Reshaping a minibinder against a Bdellovibrio HPt domain

The target, an HPt domain-containing protein from an unclassified Bdellovibrio, possibly just one domain of it: MCAYQHVGYIVSDDDFKVSPEDQIRYLLRRIGELSRVEEGGVIDFELAKKLGHQIKGNADTFEFPNLTAAAKELEAMALSQNELGVKNVTRTLLNSMREQLKQLAP

The starting minibinder, 88 residues long: SATEEAKKIAEDTRKTLGSEPYMNAKMFKILGLFIKWIYQQIERYEKGEVSEKKFLDKVKEKAPKFVKMMRTLIKLAAEDAGEEVDDN

Backbone model:
């Protein structure tokens, strides 16, 4: 069946992987979510824990394995209610994600 | 047989992902491409272009990675619809 591509198409490994559009959507979603962790000067530890856990679990799937270590730190610092740690790691994640987004969607 | 084993992997993948409530049109297109890829590997094997071991090893490597990727995309789509989803 050639319904998805030109006639004579041979499906390659690249045709069923995460697209740049999916990567952009992922980063935009995570940037929006992480911005709410430190917004207003009060740390939402439950949100930080949830986001750290989620990013730890799926950043590699979106080809952002470099985010996994910081996501693990975010979860750990949120669990221990380390306010300064959550604040600093959240900023590190945001900066990294914004840099990656700039490279994908200049 | 190796061919029937690969067909079963294709069927299992379709059933696993096709039952997910937040599959969208793009995700079904990507699923269709993966199924077509498996049948292209079957064709190459049956023509003698690749050994049985290389054929099955490649299919068995790609299928679980593909399912994980699709489930992650589905979970993010569910979160966009306001569902609570746990990432594993």
């Amino acid at each position: 069946m050639c319904a998805y591509q030109h006639v004579g198409y041979i499906v390659s490994d690249d045709d069923f992987k995460v697209s740049p559009e999916d990567q952009i959507r992922y980063l935009l979603r995570r940037i929006g979510e992480l911005s709410r962790v430190e917004e207003g000067g009060v740390i939402d530890f439950e949100l930080a824990k949830k986001l750290g856990h989620q990013i730890k679990g799926n950043a590699d799937t979106f080809e952002f394995p470099n985010l996994t270590a910081a996501a693990k730190e975010l979860e750990a610092m949120a669990l221990s209610q380390n306010e300064l740690g959550v604040k600093n790691v959240t900023r590190t994640l945001l900066n990294s994600m914004r840099e990656q987004l700039k490279q994908l969607a200049p | 047989s190796a061919t029937e084993e690969a067909k079963k992997i294709a069927e299992d993948t379709r059933k696993t992902l096709g039952s997910e409530p937040y599959m969208n049109a793009k995700m079904f297109k990507i699923l269709g491409l993966f199924i077509k890829w498996i049948y292209q590997q079957i064709e190459r094997y049956e023509k003698g272009e690749v050994s049985e071991k290389k054929f099955l090893d490649k299919v068995k490597e790609k299928a679980p990675k593909f399912v994980k990727m699709m489930r992650t995309l589905i979970k993010l789509a569910a979160e966009d619809a306001g569902e609570e989803v746990d990432d594993n």

The binder meets the target with its second and third helices. Helix 2 lies along target residues Y9 to D22, which include the nonpolar I10, V11 and F16. Helix 3 runs from target D13 and F16, past T61 and F62, to Y26 and R29. Every structure and outcome here comes from a prediction model, and nothing has been measured in a lab. All swaps are in the binder, and each design is made from and compared with the best design so far.

1. What does L33D/K62N/L73A/V85S do to the starting design? Result: a predicted loss, with no reliable placement of the binder. Before the swaps, L33 touches target V11 and D15, K62 forms a salt bridge with target D13, and L73 rests against target D22 and F62. V85 has no steady partner. Giving up nonpolar surface and a charge pair could explain the loss, but the swaps cannot be judged separately.

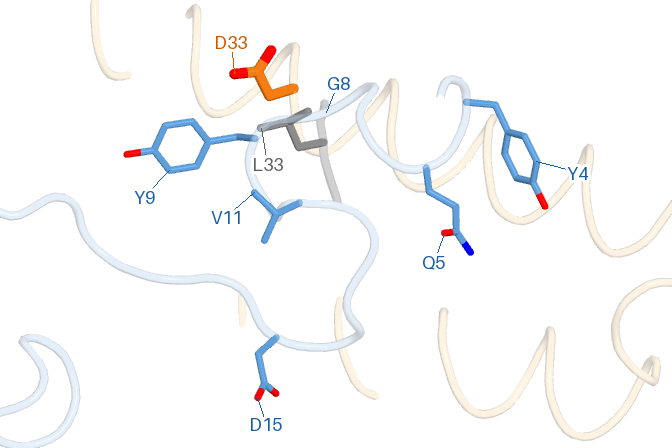
L33D near target V11 and D15, with the old side chain gray, the new one orange and target residues blue. Each close-up shows one of several predicted models, with close polar atoms joined by dashes; the text counts only contacts that most of the models share.

2. How does K26E/K36D/K68I/L76V fare? Result: another predicted loss, again without a trustworthy pose. K26 starts out paired with target E21 and D22, so glutamate would put acid next to acid. K36 leans on target V11, K68 grazes target T61, and L76 sits among target Y26, R29 and F62. Repulsion at 26 is a plausible cause, though shortening 36 or 76 may matter too.

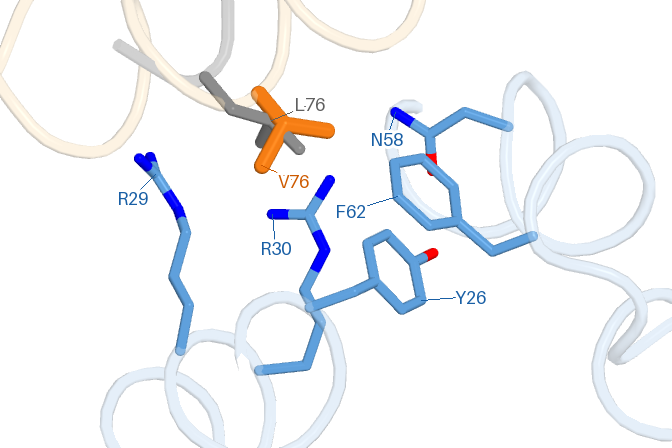
L76V among target Y26, R29 and F62.

3. What happens with L76F alone? Result: essentially no predicted change, so leucine stays. Phenylalanine meets the same target residues, Y26, R29 and F62, while binder E79 is no longer close to the like-charged target E33. The spot seems to have room for a ring without rewarding it.

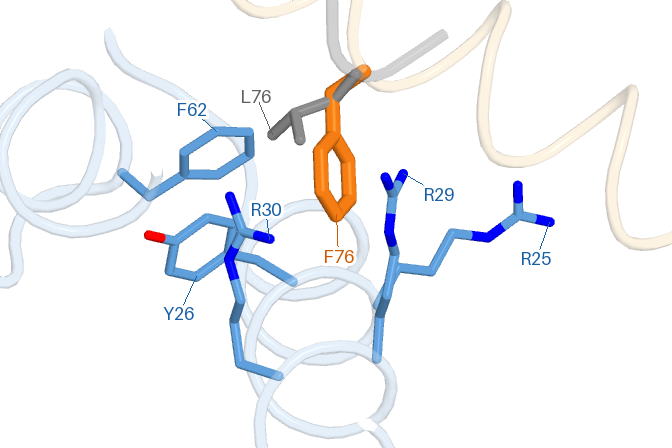
L76F beside target Y26, R29 and F62.

4. What about A77W? Result: a predicted gain, making this the best design so far. Alanine makes no steady contact, whereas tryptophan reaches target D22 and R25, and binder D80 now lies against R25 too. Binder L33 lets go of target D15, and the like-charge approach of binder E79 to target E33 disappears. A broad indole ring suits the flat face and long stem of an arginine, so the added contact is a likely source of the gain.

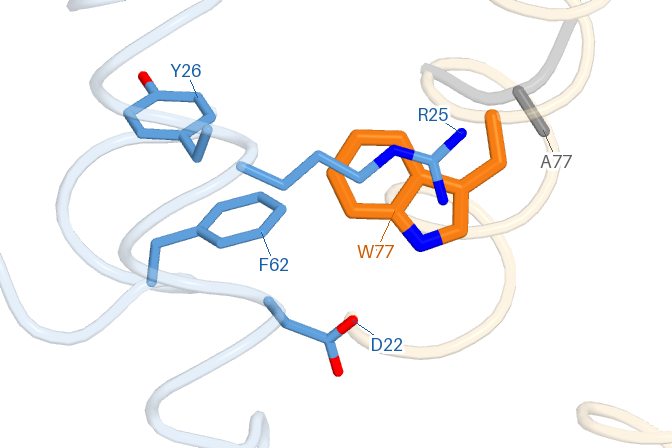
A77W next to target D22 and R25.

5. With W77 in place, what comes of F34Q/F66Y/M69I/D80N? Result: the predicted loss is large, and the model cannot settle on a complex. F34, F66 and M69 all touch target F16 beforehand, with M69 also reaching target K17, V18 and T61. D80 pairs with target R25 and R29. The swaps make the surroundings of F16 more polar and remove a charge, and either could hurt.

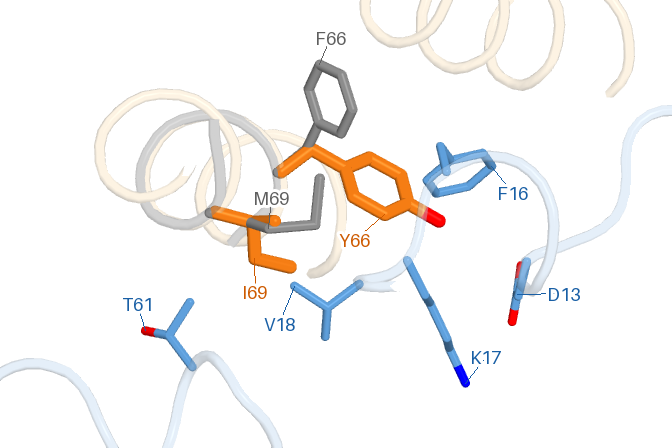
M69I and F66Y near target F16, V18 and T61, laid onto the earlier design's pose.

6. Where does L33K/F66L/L73K/D80N lead? Result: to a large predicted loss and an uncertain binding position. Lysines replace the leucine against target V11 and the one against target V18, D22 and F62. Position 66 loses its ring beside target F16, and 80 loses its charge beside target R25 and R29. Burying lysine among nonpolar groups is usually costly, but that is only one candidate here.

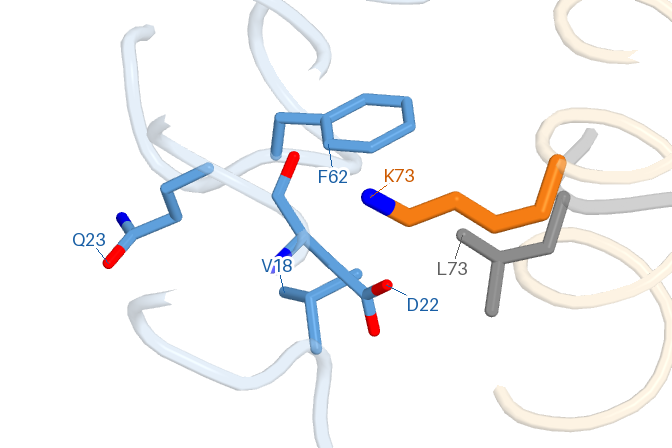
L73K near target V18, D22 and F62, laid onto the earlier design's pose.

7. What is the effect of T72R? Result: this one swap brings a large predicted loss, leaving no dependable pose. Threonine sits against target N58 and F62. Arginine is much longer and carries a charge, so it probably cannot fit where the helix runs this close to the target.

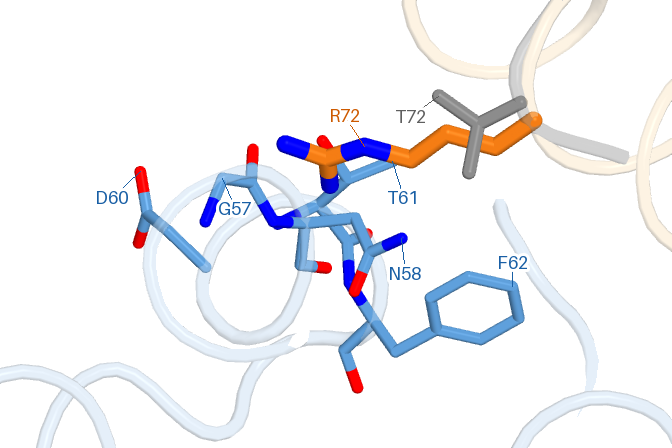
T72R by target N58, T61 and F62, laid onto the earlier design's pose.

8. And L76K? Result: a large predicted loss as well, with the binder's position unresolved. Leucine contacts target Y26, R29 and F62, and a backbone hydrogen bond links it to R29. Since phenylalanine is tolerated here, the likely trouble is charge rather than size: lysine brings a positive group to aromatic rings and an arginine.

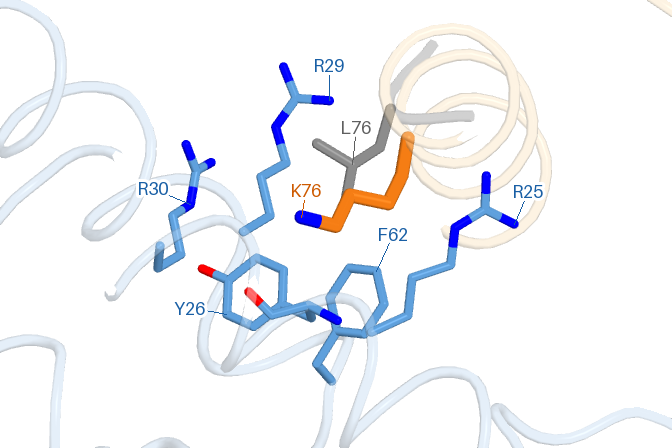
L76K among target Y26, R29 and F62, laid onto the earlier design's pose.

9. How does W37Y/F66W/L73S/D87N compare? Result: the model predicts a large loss and offers no convincing complex. W37 spans target V11 and F16 before the change, F66 also meets F16, and L73 covers target V18, D22 and F62. D87 only brushes target K50 and Q54. Resizing the rings around F16 while shrinking 73 may spoil the fit, though no single swap can be blamed.

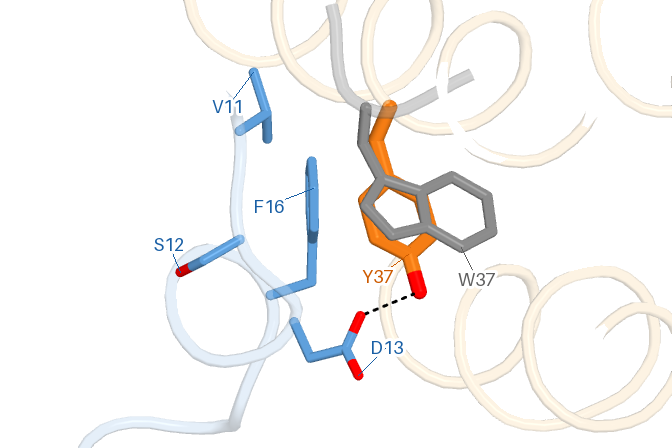
W37Y beside target V11, D13 and F16.

10. What does K26R change? Result: a large predicted gain, and R26 joins W77 in the best design so far. With W77 present, the lysine only skims target E21 and D22, but arginine forms a salt bridge with D22. Its longer reach and forked tip suit a carboxylate. Elsewhere, binder T72 gains a hydrogen bond to target N58, L76 gains a backbone one to target R25, and L33 regains target D15. Binder M69 and L73 slip off target F16 and V18, respectively, so a small overall shift may contribute.

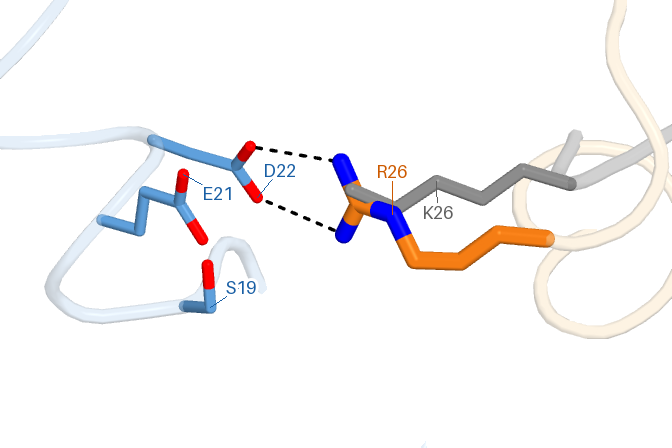
K26R near target S19, E21 and D22.

11. How does M69L turn out? Result: a large predicted loss. Leucine touches the same target residues as methionine, K17, V18 and T61, so the local contacts do not explain it. However, the new links from binder L33, T72 and L76 to target D15, N58 and R25 all vanish. Perhaps branched leucine seats the helix differently from slender, flexible methionine.

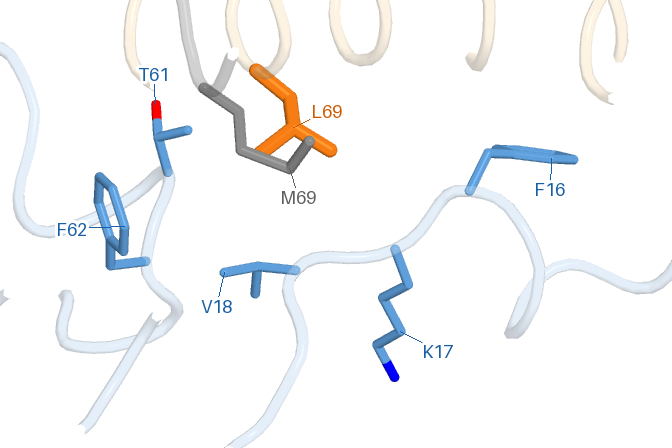
M69L beside target K17, V18 and T61.

12. What follows from Q40M? Result: the prediction holds about level, and glutamine is kept. Methionine still lies against target I10 and V11 but cannot make glutamine's hydrogen bonds to the backbone of target Y9 and V11. Meanwhile, binder W37 picks up a hydrogen bond to target D13. Either the changes offset each other or the backbone bonds count for little.

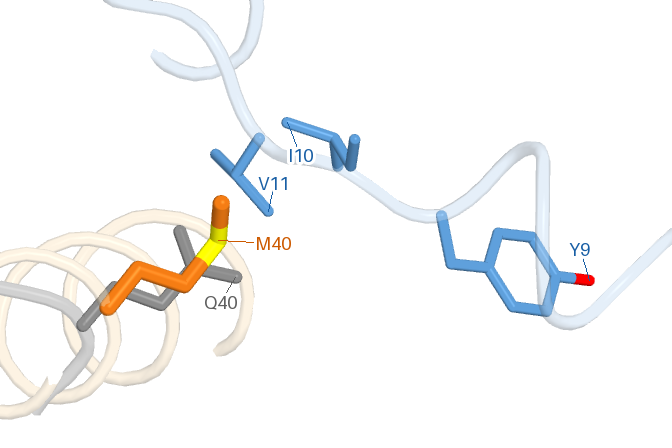
Q40M along target Y9, I10 and V11.

13. What does the model make of I30M/K68S/L73M/L76E? Result: it predicts a large loss. M30 keeps contact with target F16, but S68 gives up target G57 and T61, and M73 holds target D22 while losing F62. E76 forms salt bridges with target R29 and R30 and a hydrogen bond to target N58. Binder T72 and W77 lose their hydrogen bonds to target N58 and D22. The new charge pairs look attractive, yet they do not rescue this combination.

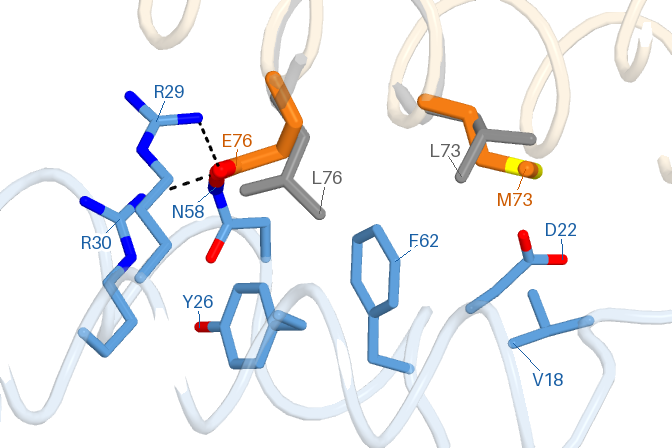
L76E and L73M near target D22, R29, R30 and F62, with the old binder laid onto the new pose.

14. What about L33F/R44K/F66N/M69Q? Result: a large loss is predicted. F33 adds target Y9 to its contacts, and K44 drops a faint one with target I10. N66 scarcely reaches target F16, while Q69 stays by target K17 and V18 and hydrogen-bonds to the T61 backbone. Hydrogen bonds from binder T72, L76 and W77 disappear. Polar side chains at 66 and 69 probably suit this nonpolar patch poorly, although neither is tested alone.

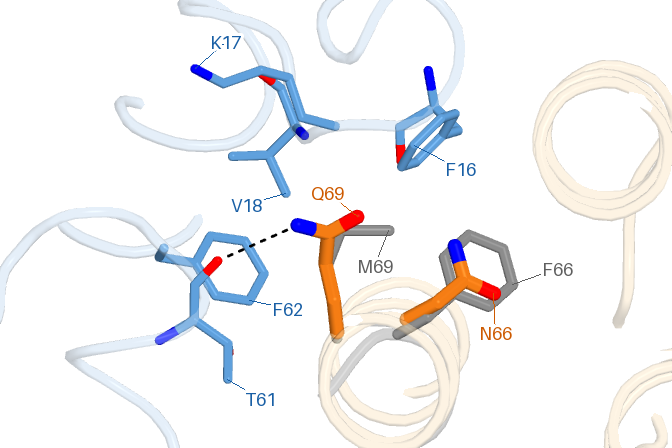
M69Q and F66N around target F16, V18 and T61.

15. How does F34V/Q40L/M69N/L76E do? Result: a large predicted loss, with no credible docking arrangement. The swaps remove a ring from target F16, the hydrogen bonds to target Y9 and V11, the methionine against target V18 and T61, and the leucine against target Y26 and F62. Positions 69 and 76 are reasonable suspects, since each has proved sensitive to a single swap.

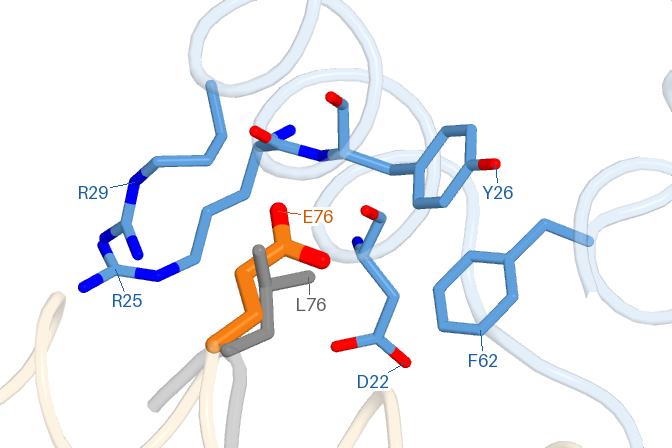
L76E near target R25, Y26, R29 and F62, laid onto the earlier design's pose.

16. What comes of L33M/T72S/E79D/A81E? Result: a predicted gain, so all four swaps enter the best design so far. M33 keeps target V11 and D15 and extends to F16. S72 retains only target F62, losing Y26 and N58. D79 preserves the salt bridge with target R29, and E81 has no steady contact. Binder K58 takes over from K62 in pairing with target D13, which also gains a hydrogen bond from W37. Binder M69 returns to target F16 as I30 withdraws. A better fit around F16 may be the reason, but the credit belongs to the set.

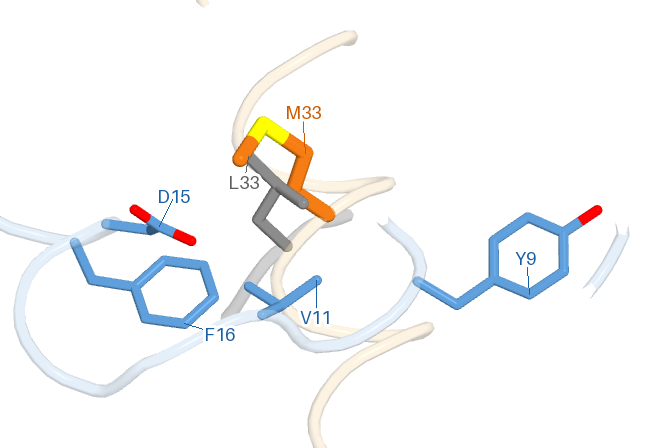
L33M beside target V11, D15 and F16.

17. What does F34V do by itself? Result: it gives a predicted loss. Valine still touches target F16, and binder W37 adds a contact with target S12, so the contacts alone show no obvious damage. A small aliphatic side chain presumably covers the F16 ring less fully than another ring does.

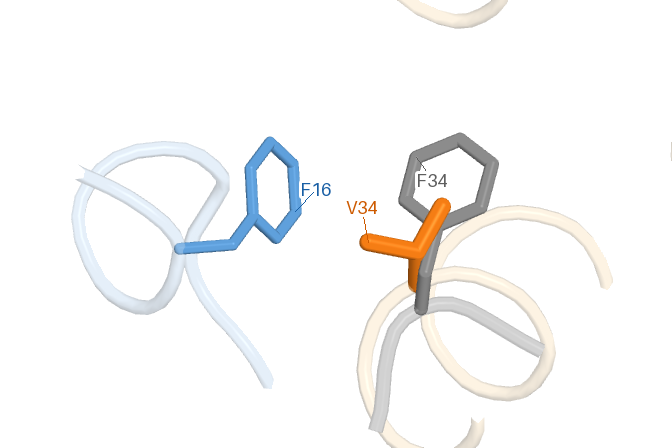
F34V next to target F16.

18. What happens with I30W/F34N/K36Q/L73T? Result: a large predicted loss, and the pose becomes unreliable. Going in, I30 is at the fringe of target F16, F34 rests on it, K36 lies along target Y9 and V11, and L73 meets target V18, D22 and F62. Losing the ring at 34 fits the previous result, though extra bulk at 30 or a smaller, polar residue at 73 could add to the cost.

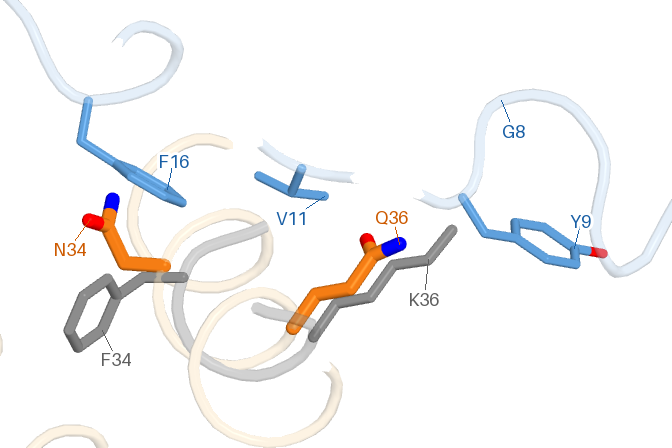
K36Q and F34N near target Y9, V11 and F16, laid onto the earlier design's pose.

The best design overall is design 16, which carries K26R/L33M/T72S/A77W/E79D/A81E. It is a large predicted gain over the start, and the model is confident about its interface.

Its sequence: SATEEAKKIAEDTRKTLGSEPYMNARMFKILGMFIKWIYQQIERYEKGEVSEKKFLDKVKEKAPKFVKMMRSLIKLWADDEGEEVDDN

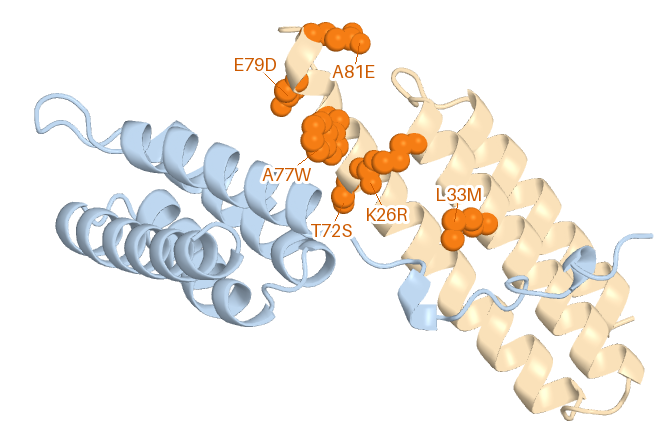
The whole final complex, with the target pale blue, the binder pale orange and side chains that differ from the start as orange spheres.

So what does this target want? The predictions favor a nonpolar core around target V11, F16, V18 and F62, supplied by binder M33, F34, W37, F66, M69, L73 and L76. Single swaps support phenylalanine over valine at 34, methionine over leucine at 69, and leucine or phenylalanine at 76. The evidence for 33, 37, 66 and 73 comes only from contacts and grouped swaps. Position 72 appears to need a small side chain, while 40 accepts glutamine or methionine.

Around that core, the predictions favor arginine at 26 for target D22 and tryptophan at 77 against target D22 and R25. The final model also pairs binder K58 with target D13, and binder D79 and D80 with target R29 and R25, though these pairs are not tested individually. The clearest things to avoid are arginine at 72, lysine at 76, leucine at 69 and valine at 34. More tentatively, the predictions argue against making the core polar, even when that offers a new salt bridge or hydrogen bond.